The target is the bacterial protein DifB: MSAPADAADQLRAFGLTYPEAHLKSPWPGHADLAVKDKTFAYVSAAGEPFSLSCKLPFTGPEAREMSFVQPTGYGLGKSGWVTASWPDDVADPMAMFRAWIDESYRAQAPKKLVALAPAFAG

Our starting binder is a nanobody, numbered sequentially along its chain: QLQLVESGGGLVQAGGSMRLSCAASGSDSKNISGWHRQAPGKQRELVAAISSDGTNYDDSVKGRFTISRDNTKNTVYLQMNSLKVEDTAVYYCARRLGPTGGPEYWGQGTQVTVSS

Folding the sequences together gives this model.
């Protein structure tokens, strides 16, 4: 099942609401979410199959049991990163992925910035 | 598009050292970069990777190999110490915008031969 055409952009916009979040654009059309020098979400480019990678120290083990989720490549899975394609059988994939981005931001950002982030409403 | 050029390979005696370099034509050294190797008759395997979350190594090279990068030169390095005959392989650098999905770019490879 294909993701909605704007899913990646909506997730980038959501991640940009976090303190000092910004985009890294190493390639034309690609923009990943970062805080300070750390990436907290890798997000697919427009026109590519949907892909989201996040660091999930708390929900990662359960997430990896899902059919559309794998440990992140290049050894990042050992550090708690997971990568998802678009699911067919999740009622609200965007809500799930927003929760992933929140968890990943809190894992990657300095404690001072985490304290400034609003409580995640779910 | 992006071009990756490996250099530094060659012949070295067991116990020796060698440094591989991977220069890129674009400004992308802050994404995920890795060194892979392929020995004759074997599948290509990840040896070392570097990202914003740190470095990762295959167990067979931990303590002997070090991956590093110089963002000002768009270059990633693999320092290989205490080389063993089983390290003989073609070494490829690779870069990817994300850990999955999207394009993955590869160099042409550089031969490393470790003689006893």
């Amino acid at each position: 099942m294909s993701a909605p055409a704007d899913a990646a952009d909506q997730l980038r916009a959501f991640g940009l609401t976090y303190p000092e979040a910004h985009l890294k654009s190493p390639w034309p059309g690609h923009a990943d979410l970062a805080v300070k020098d750390k990436t907290f979400a890798y997000v697919s480019a427009a026109g590519e199959p949907f892909s989201l990678s996040c660091k999930l120290p708390f929900t990662g083990p359960e997430a990896r049991e899902m059919s559309f989720v794998q440990p992140t490549g290049y050894g990042l899975g050992k550090s708690g990163w997971v990568t998802a394609s678009w699911p067919d059988d999740v009622a609200d994939p965007m809500a799930m992925f927003r929760a992933w981005i929140d968890e990943s931001y809190r894992a990657q950002a300095p404690k001072k910035l985490v304290a400034l982030a609003p409580a995640f409403a779910g | 598009q992006l071009q990756l050029v490996e250099s530094g390979g060659g012949l070295v005696q067991a116990g020796g050292s060698m440094r591989l370099s991977c220069a890129a034509s674009g400004s992308d050294s802050k994404n995920i970069s890795g060194w892979h190797r392929q020995a004759p008759g074997k599948q290509r395997e990840l040896v070392a990777a570097i990202s914003s979350d740190g470095t990762n190594y295959d167990d067979s090279v931990k303590g002997r190999f070090t991956i590093s990068r110089d963002n000002t030169k768009n270059t990633v390095y693999l320092q290989m110490n205490s080389l063993k005959v089983e390290d003989t392989a073609v070494y490829y650098c690779a870069r990817r915008l994300g850990p999955t999905g999207g394009p993955e770019y590869w160099g042409q490879g550089t031969q490393v031969t470790v003689s006893s």

Every structure and binding effect here comes from computed models of the complex, and none has been measured.

We begin with S51M/G98S, which changes binder residues in CDR2 and CDR3. The starting design has no reliable placement on DifB, so there are no old contacts to describe. The predicted effect of S51M/G98S on binding is favorable. The nanobody now settles into a defined position, with M51 against target L76 and S98 grazing target H30, D32 and Y42. A hydrophobic contact with leucine is a plausible anchor, though either mutation could be responsible. This candidate becomes the parent sequence, the one we build on.

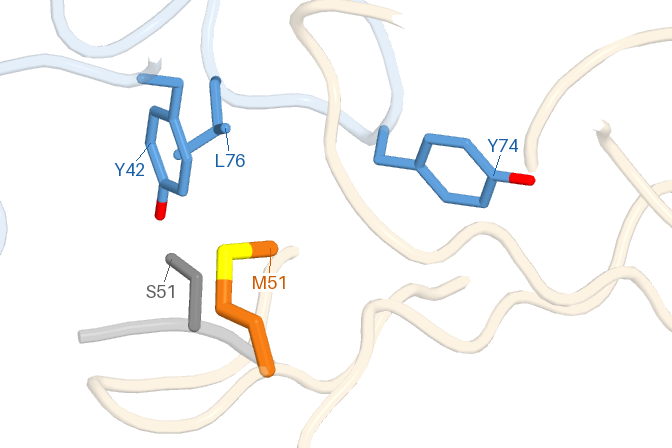
S51M is shown with target Y42, Y74 and L76, with the old side chain in gray, the new one in orange and target residues in blue. Throughout, dashed lines are the polar contacts of just the one model drawn; the text counts only contacts that most of the models share.

Next, R95L/R96L replaces two CDR3 arginines with leucine. R95 brushes target Y74, while R96 rests against it. With the parent sequence as the baseline, the pair lowers predicted affinity. The model can no longer place the binder with confidence. Perhaps leucine lacks the reach or polarity this part of the loop needs. We keep the parent.

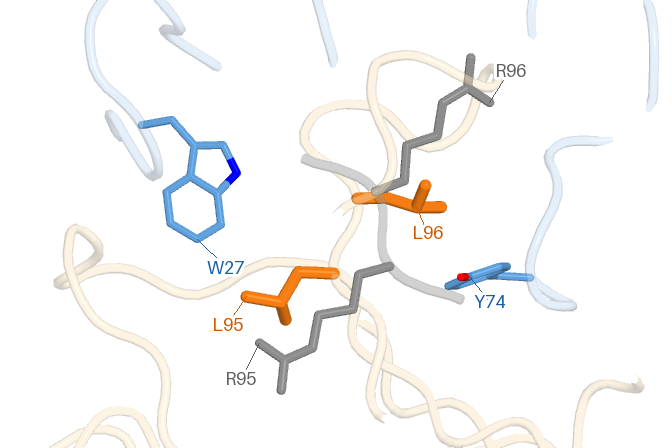
R95L/R96L is shown with target W27 and Y74.

K30V/R95H alters two light contacts, from K30 in CDR1 to target P26 and from R95 to target Y74. The short version: likely worse binding. No dependable complex emerges, and we drop both mutations. Such faint contacts hardly explain the loss, so an effect on loop shape is possible.

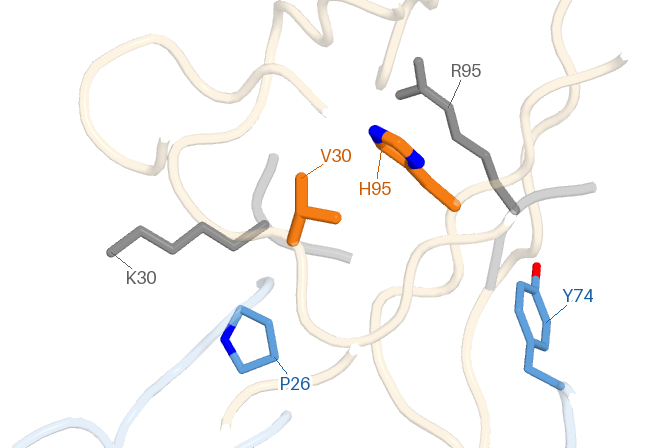
K30V/R95H appears beside target P26 and Y74.

Now consider A49G/S98I. In CDR2, A49 sits against target Y74, and in CDR3, S98 skims target H30, D32 and Y42. For DifB binding, the prediction is strongly unfavorable. The binder loses its defined position, so the parent stays. Glycine removes a methyl group from beside the tyrosine, while isoleucine brings greasy bulk to a polar patch, and either could be costly.

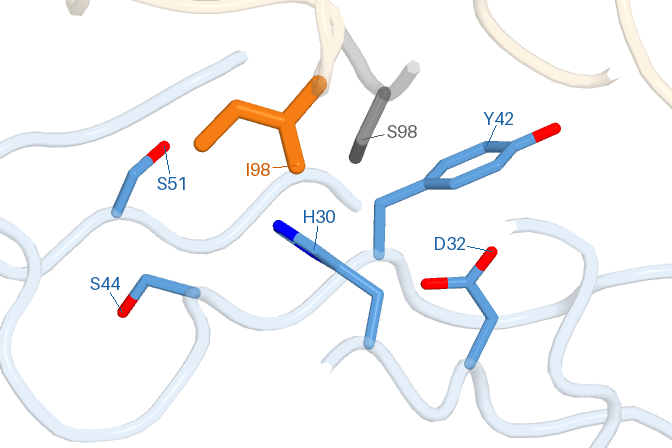
S98I is shown among target H30, D32, Y42, S44 and S51.

L97R/T100S lies entirely in CDR3. L97 leans on target W27, while T100 contacts target Y42 and S51, with a backbone hydrogen bond to the latter. Relative to the parent sequence, this candidate raises predicted affinity. R97 lies against target W27 and H30, hydrogen-bonds to H30 and forms a salt bridge with target E48. S100 hydrogen-bonds to target S53, and binder D53 gains a bond to the backbone of target T39. The added polar pairing may account for the gain, and both mutations carry forward.

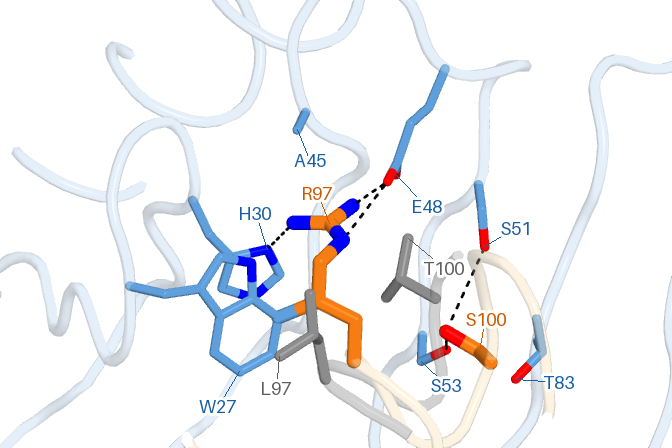
L97R/T100S is shown with target W27, H30, E48, S51 and S53.

D53E/S100T adds a carbon to each of two hydrogen-bonding residues: D53 in CDR2, which meets the target T39 backbone, and S100, which meets target S53. In brief, binding is likely worse. E53 bonds to target T39 and Y42, and T100 keeps its bond while contacting target T83. The salt bridge to target K78 passes from binder D58 to D59. These contacts don't explain the decline, and we keep the parent.

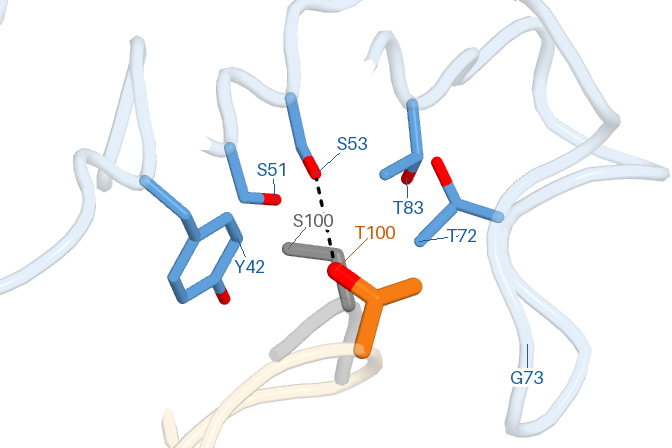
S100T appears with target Y42, S51, S53 and T83.

What about S100I alone, at the CDR3 serine that hydrogen-bonds to target S53? Its computed effect on binding is unfavorable. Isoleucine nestles against target Y42, V43, S51, S53 and T83, but it has no hydroxyl to make that bond. The site seems to value a small polar group above extra packing, so serine stays.

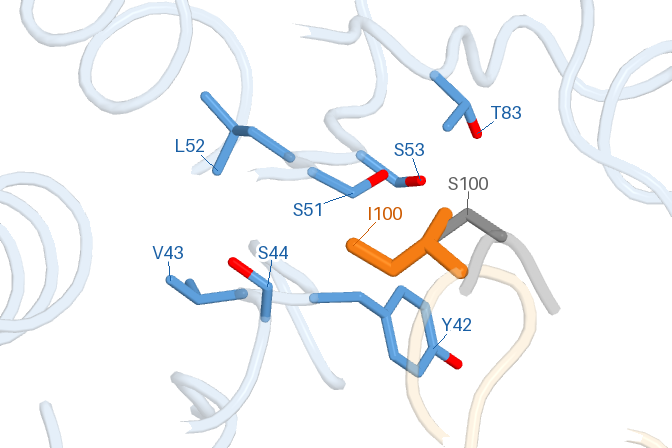
S100I is shown among target Y42, V43, S51, S53 and T83.

D58W/R97Y exchanges two charges for aromatic rings. D58 in CDR2 pairs with target K78, while R97 engages target W27, H30 and E48. Against the parent sequence, modelled affinity falls. W58 still touches target K78, and Y97 touches target W27 and H30, but both salt bridges and the H30 hydrogen bond disappear. Packing may not repay those losses, although we can't divide the blame. Neither mutation is kept.

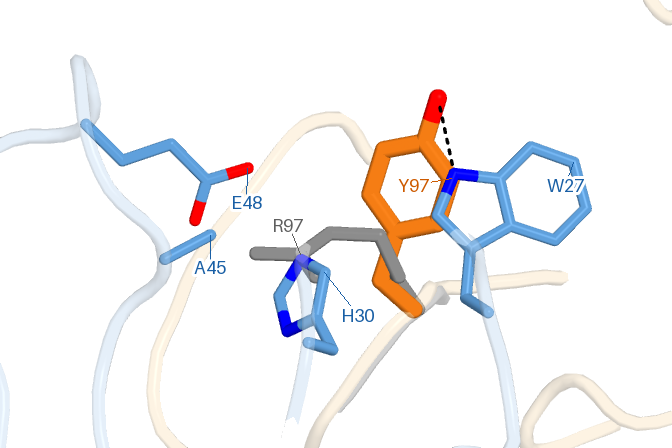
R97Y is shown with target W27, H30, A45 and E48.

R97N changes only that arginine, with its contacts to target W27, H30 and E48. The short version for R97N: likely no change in binding. Asparagine preserves the contacts with both rings and the hydrogen bond to H30, and binder N31 picks up target W27. The salt bridge is gone, which suggests it is dispensable or that the new contact compensates. The parent retains R97.

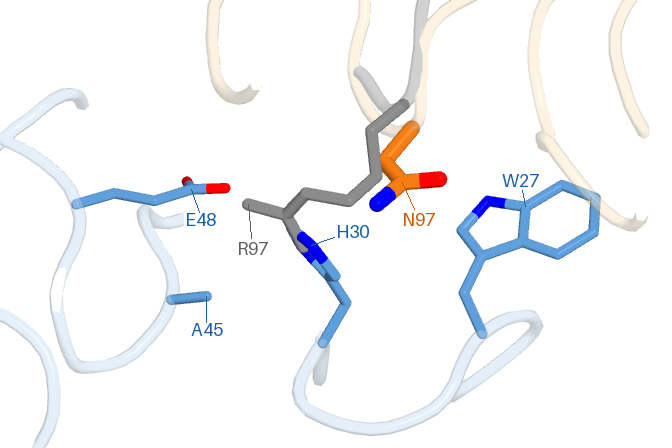
R97N appears with target W27, H30, A45 and E48.

Farther along CDR3, E104M replaces a glutamate that both hydrogen-bonds to target Y74 and lies against it. The predicted effect on DifB binding is strongly unfavorable. The model finds no convincing arrangement for the complex. Methionine has similar reach but is a poor hydrogen-bond acceptor, so the carboxylate probably matters for holding this tyrosine. We keep E104.

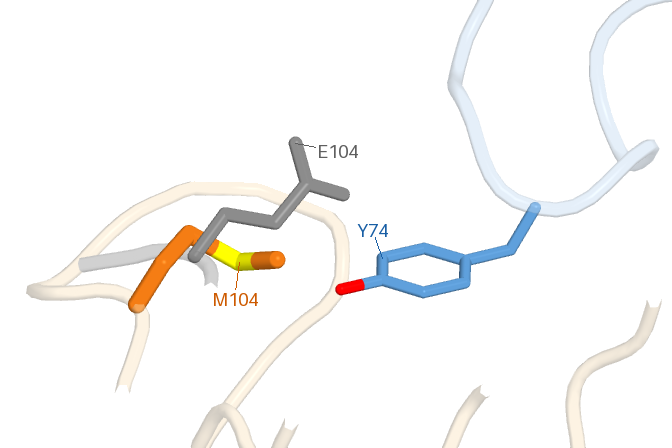
E104M is shown beside target Y74.

S100K puts a long, positively charged side chain where serine bonds to target S53. In short, binding is likely much worse. There is no trustworthy placement from which to read new contacts. Lysine may be too large for this site, or its charge too costly to bury, and the parent is unchanged.

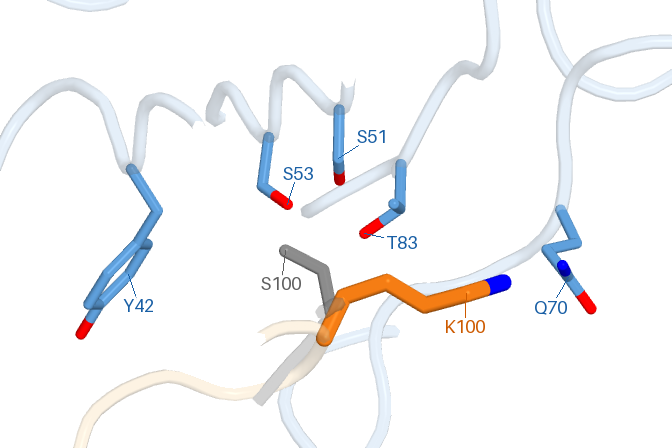
S100K is shown with target Y42, S51, S53, Q70 and T83.

I32P/R95F changes two neighbors of target Y74: I32 in CDR1 presses against it, and R95 in CDR3 just reaches it. Compared with the parent sequence, predicted affinity drops sharply. The binding position becomes uncertain, and we discard the pair. Proline could distort CDR1, but every candidate replacing R95 has also fared worse, always with a second mutation, so the cause stays open.

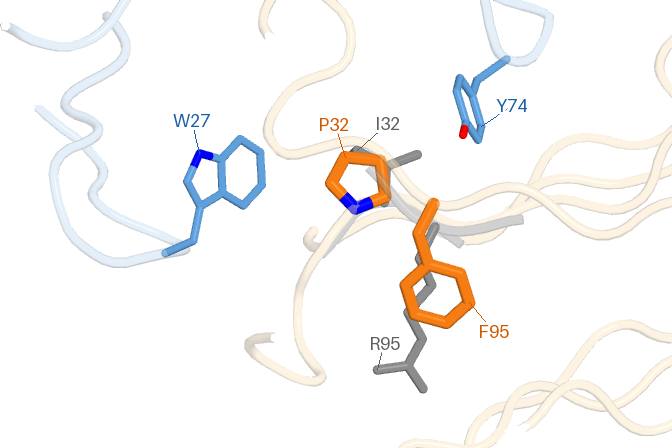
I32P/R95F appears with target W27 and Y74.

I32V/G101S trims that same isoleucine beside target Y74 and adds a side chain at G101, a CDR3 residue with no consistent target contact. The short version here: likely better binding. V32 maintains the tyrosine contact, and S101 lightly meets target H30, S44, E48 and S51. Meanwhile, R97 loses its hydrogen bond to target H30, and binder P99 and E104 stop packing against target T72 and Y74, respectively. The contacts offer no clear explanation, though replacing glycine might steady the loop. This is our new parent.

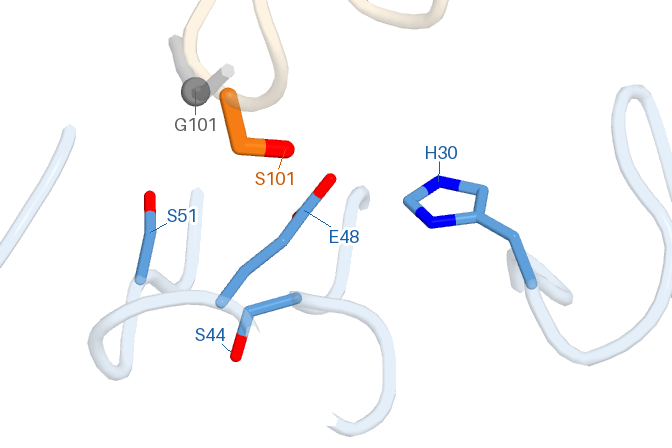
G101S is shown among target H30, S44, E48 and S51.

In M51L/P99I, both old residues touch target L76, M51 from CDR2 and P99 from CDR3, and the proline also meets target Y42. The computed effect on binding is favorable. L51 holds on to target L76, while I99 spreads across target Y42, T72, Y74 and L76. Binder A94 joins in against Y74, and new hydrogen bonds link S98 to target D32 and S100 to the target Y42 backbone. In exchange, R96 leaves target Y74, S100 leaves target T83, and R97 loses its salt bridge. Fuller coverage of the hydrophobic patch plausibly outweighs those losses, and we adopt both mutations.

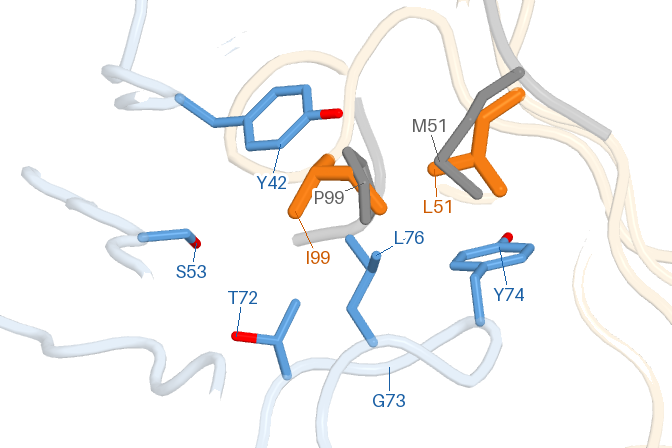
M51L/P99I is shown with target Y42, T72, Y74 and L76.

R97I replaces an arginine that, in this parent, simply rests on target W27. With the parent sequence as the baseline, R97I raises predicted affinity. Isoleucine fits against target P26, W27 and H30, and binder S101 gains a hydrogen bond to H30. With the arginine's polar partners already gone, a compact hydrophobic group seems a better match for these three rings. I97 carries forward.

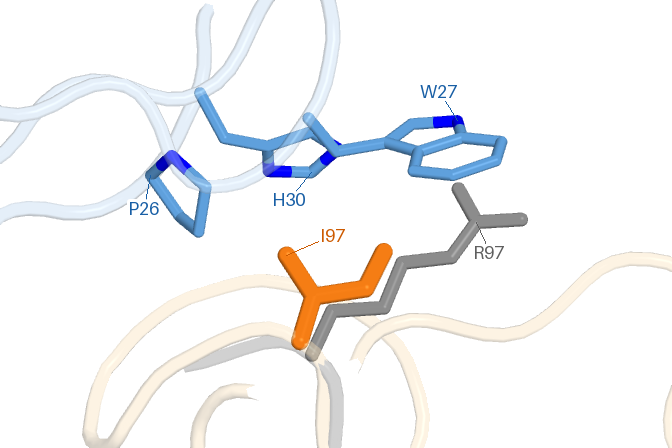
R97I appears with target P26, W27 and H30.

Now take I99F/S101G in CDR3. I99 currently contacts target Y42, Y74 and L76, while S101 bonds to target H30 and touches target S44. Put briefly, binding is likely far worse. F99 keeps those contacts, adds target T72 and makes a backbone hydrogen bond to target S51, but G101 only grazes target E48 and S51. Binder R96 regains target Y74 and S100 meets target S44, yet S100 loses its bonds to target S51 and S53, and D58 loses its salt bridge to target K78. The larger ring, the more flexible glycine or both may unsettle the polar network. We keep the parent.

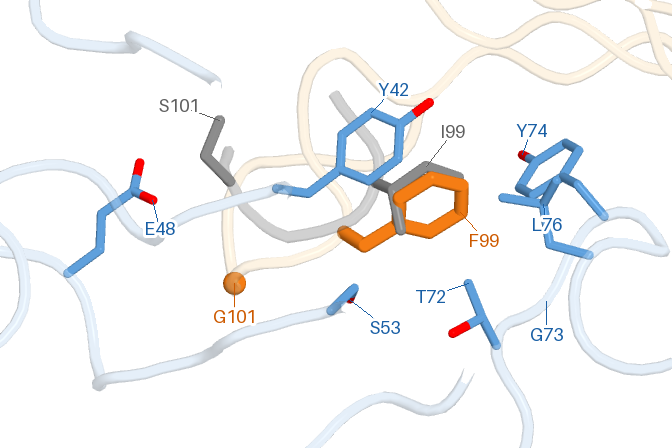
I99F/S101G is shown with target Y42, E48, T72, Y74 and L76.

N31E/D53R adds a negative charge in CDR1, where N31 lies against target P26, and reverses one in CDR2, where D53 bonds to the target T39 backbone. For DifB binding, the prediction is strongly unfavorable. The model cannot settle on a complex, and neither mutation is kept. Arginine might be unwelcome near target K24 and K38, but the glutamate could also contribute.

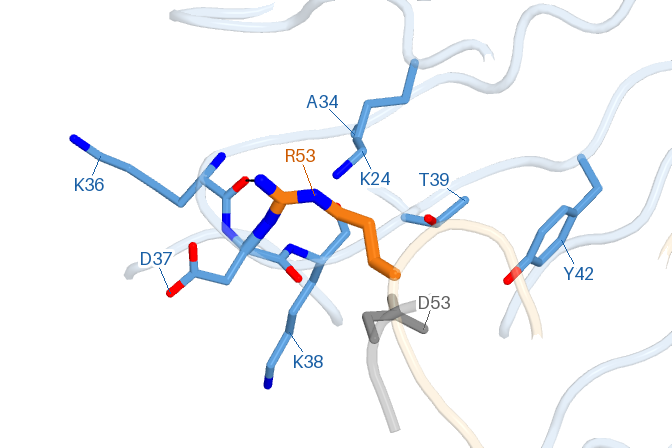
D53R is shown with target K24, D37, K38 and T39.

D53R/I97F combines the same reversal, at the contact with target T39, with an aromatic replacement for the isoleucine on target P26, W27 and H30. Relative to the parent sequence, expected affinity falls steeply. R53 now lies against target D37, making a salt bridge and bonding to its backbone, while F97 merely brushes target P26 and H30. The new charge pair apparently cannot make up for the lost T39 bond and W27 packing, so the parent stands.

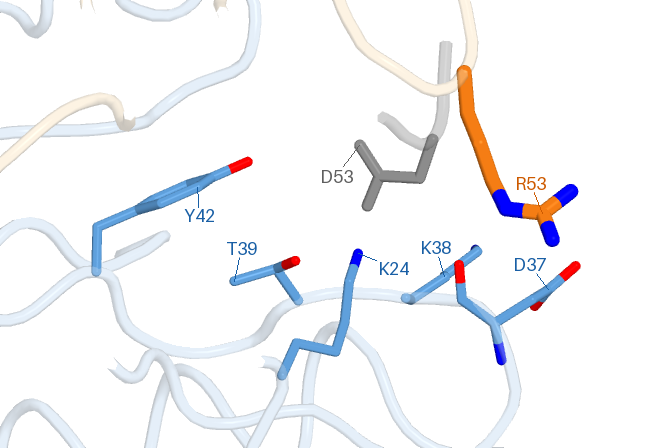
D53R appears with target K24, D37, K38, T39 and Y42.

The best design overall is therefore the parent sequence established by R97I. It carries I32V/S51L/L97I/G98S/P99I/T100S/G101S, has a confidently modelled interface and is predicted to bind far better than the start.

Here is its sequence: QLQLVESGGGLVQAGGSMRLSCAASGSDSKNVSGWHRQAPGKQRELVAAILSDGTNYDDSVKGRFTISRDNTKNTVYLQMNSLKVEDTAVYYCARRISISSGPEYWGQGTQVTVSS

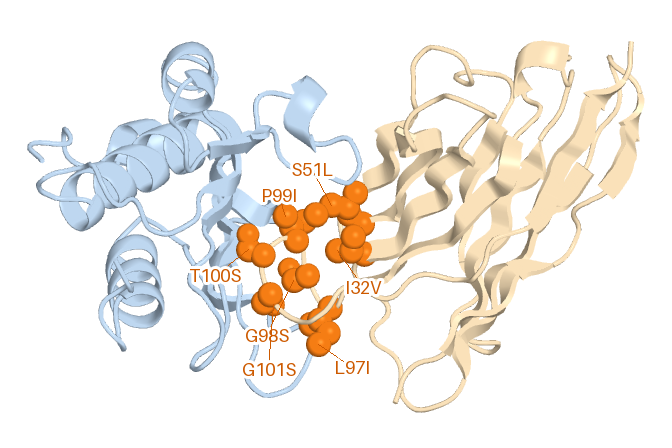
The whole final complex is shown with the target in pale blue, the binder in pale orange and the side chains that differ from the start as orange spheres.

So what does DifB want from a binder? The predictions favor aliphatic side chains on its rings and hydrophobic surfaces. Binder I97 covers target P26, W27 and H30, I99 spans target Y42, Y74 and L76, and L51 also meets L76. Binder V32, A49, A94 and framework L46 surround target Y74, with E104 hydrogen-bonding to that tyrosine and N56 to its backbone.

Between these contacts, the predictions favor small hydrogen-bonding residues in CDR3: S98 for target D32, S100 for target S51, S53 and the Y42 backbone, and S101 for target H30. In CDR2, they favor keeping D53 for the target T39 backbone and D58 for target K78, although that evidence comes from paired mutations.

The clearest things to avoid, according to the models, are a bulky side chain at binder position 100 and loss of the glutamate at 104. Paired mutations also counsel caution about replacing R95, putting proline at 32 or arginine at 53, and using aromatic rings at 97 or 99, where the favored side chain is isoleucine.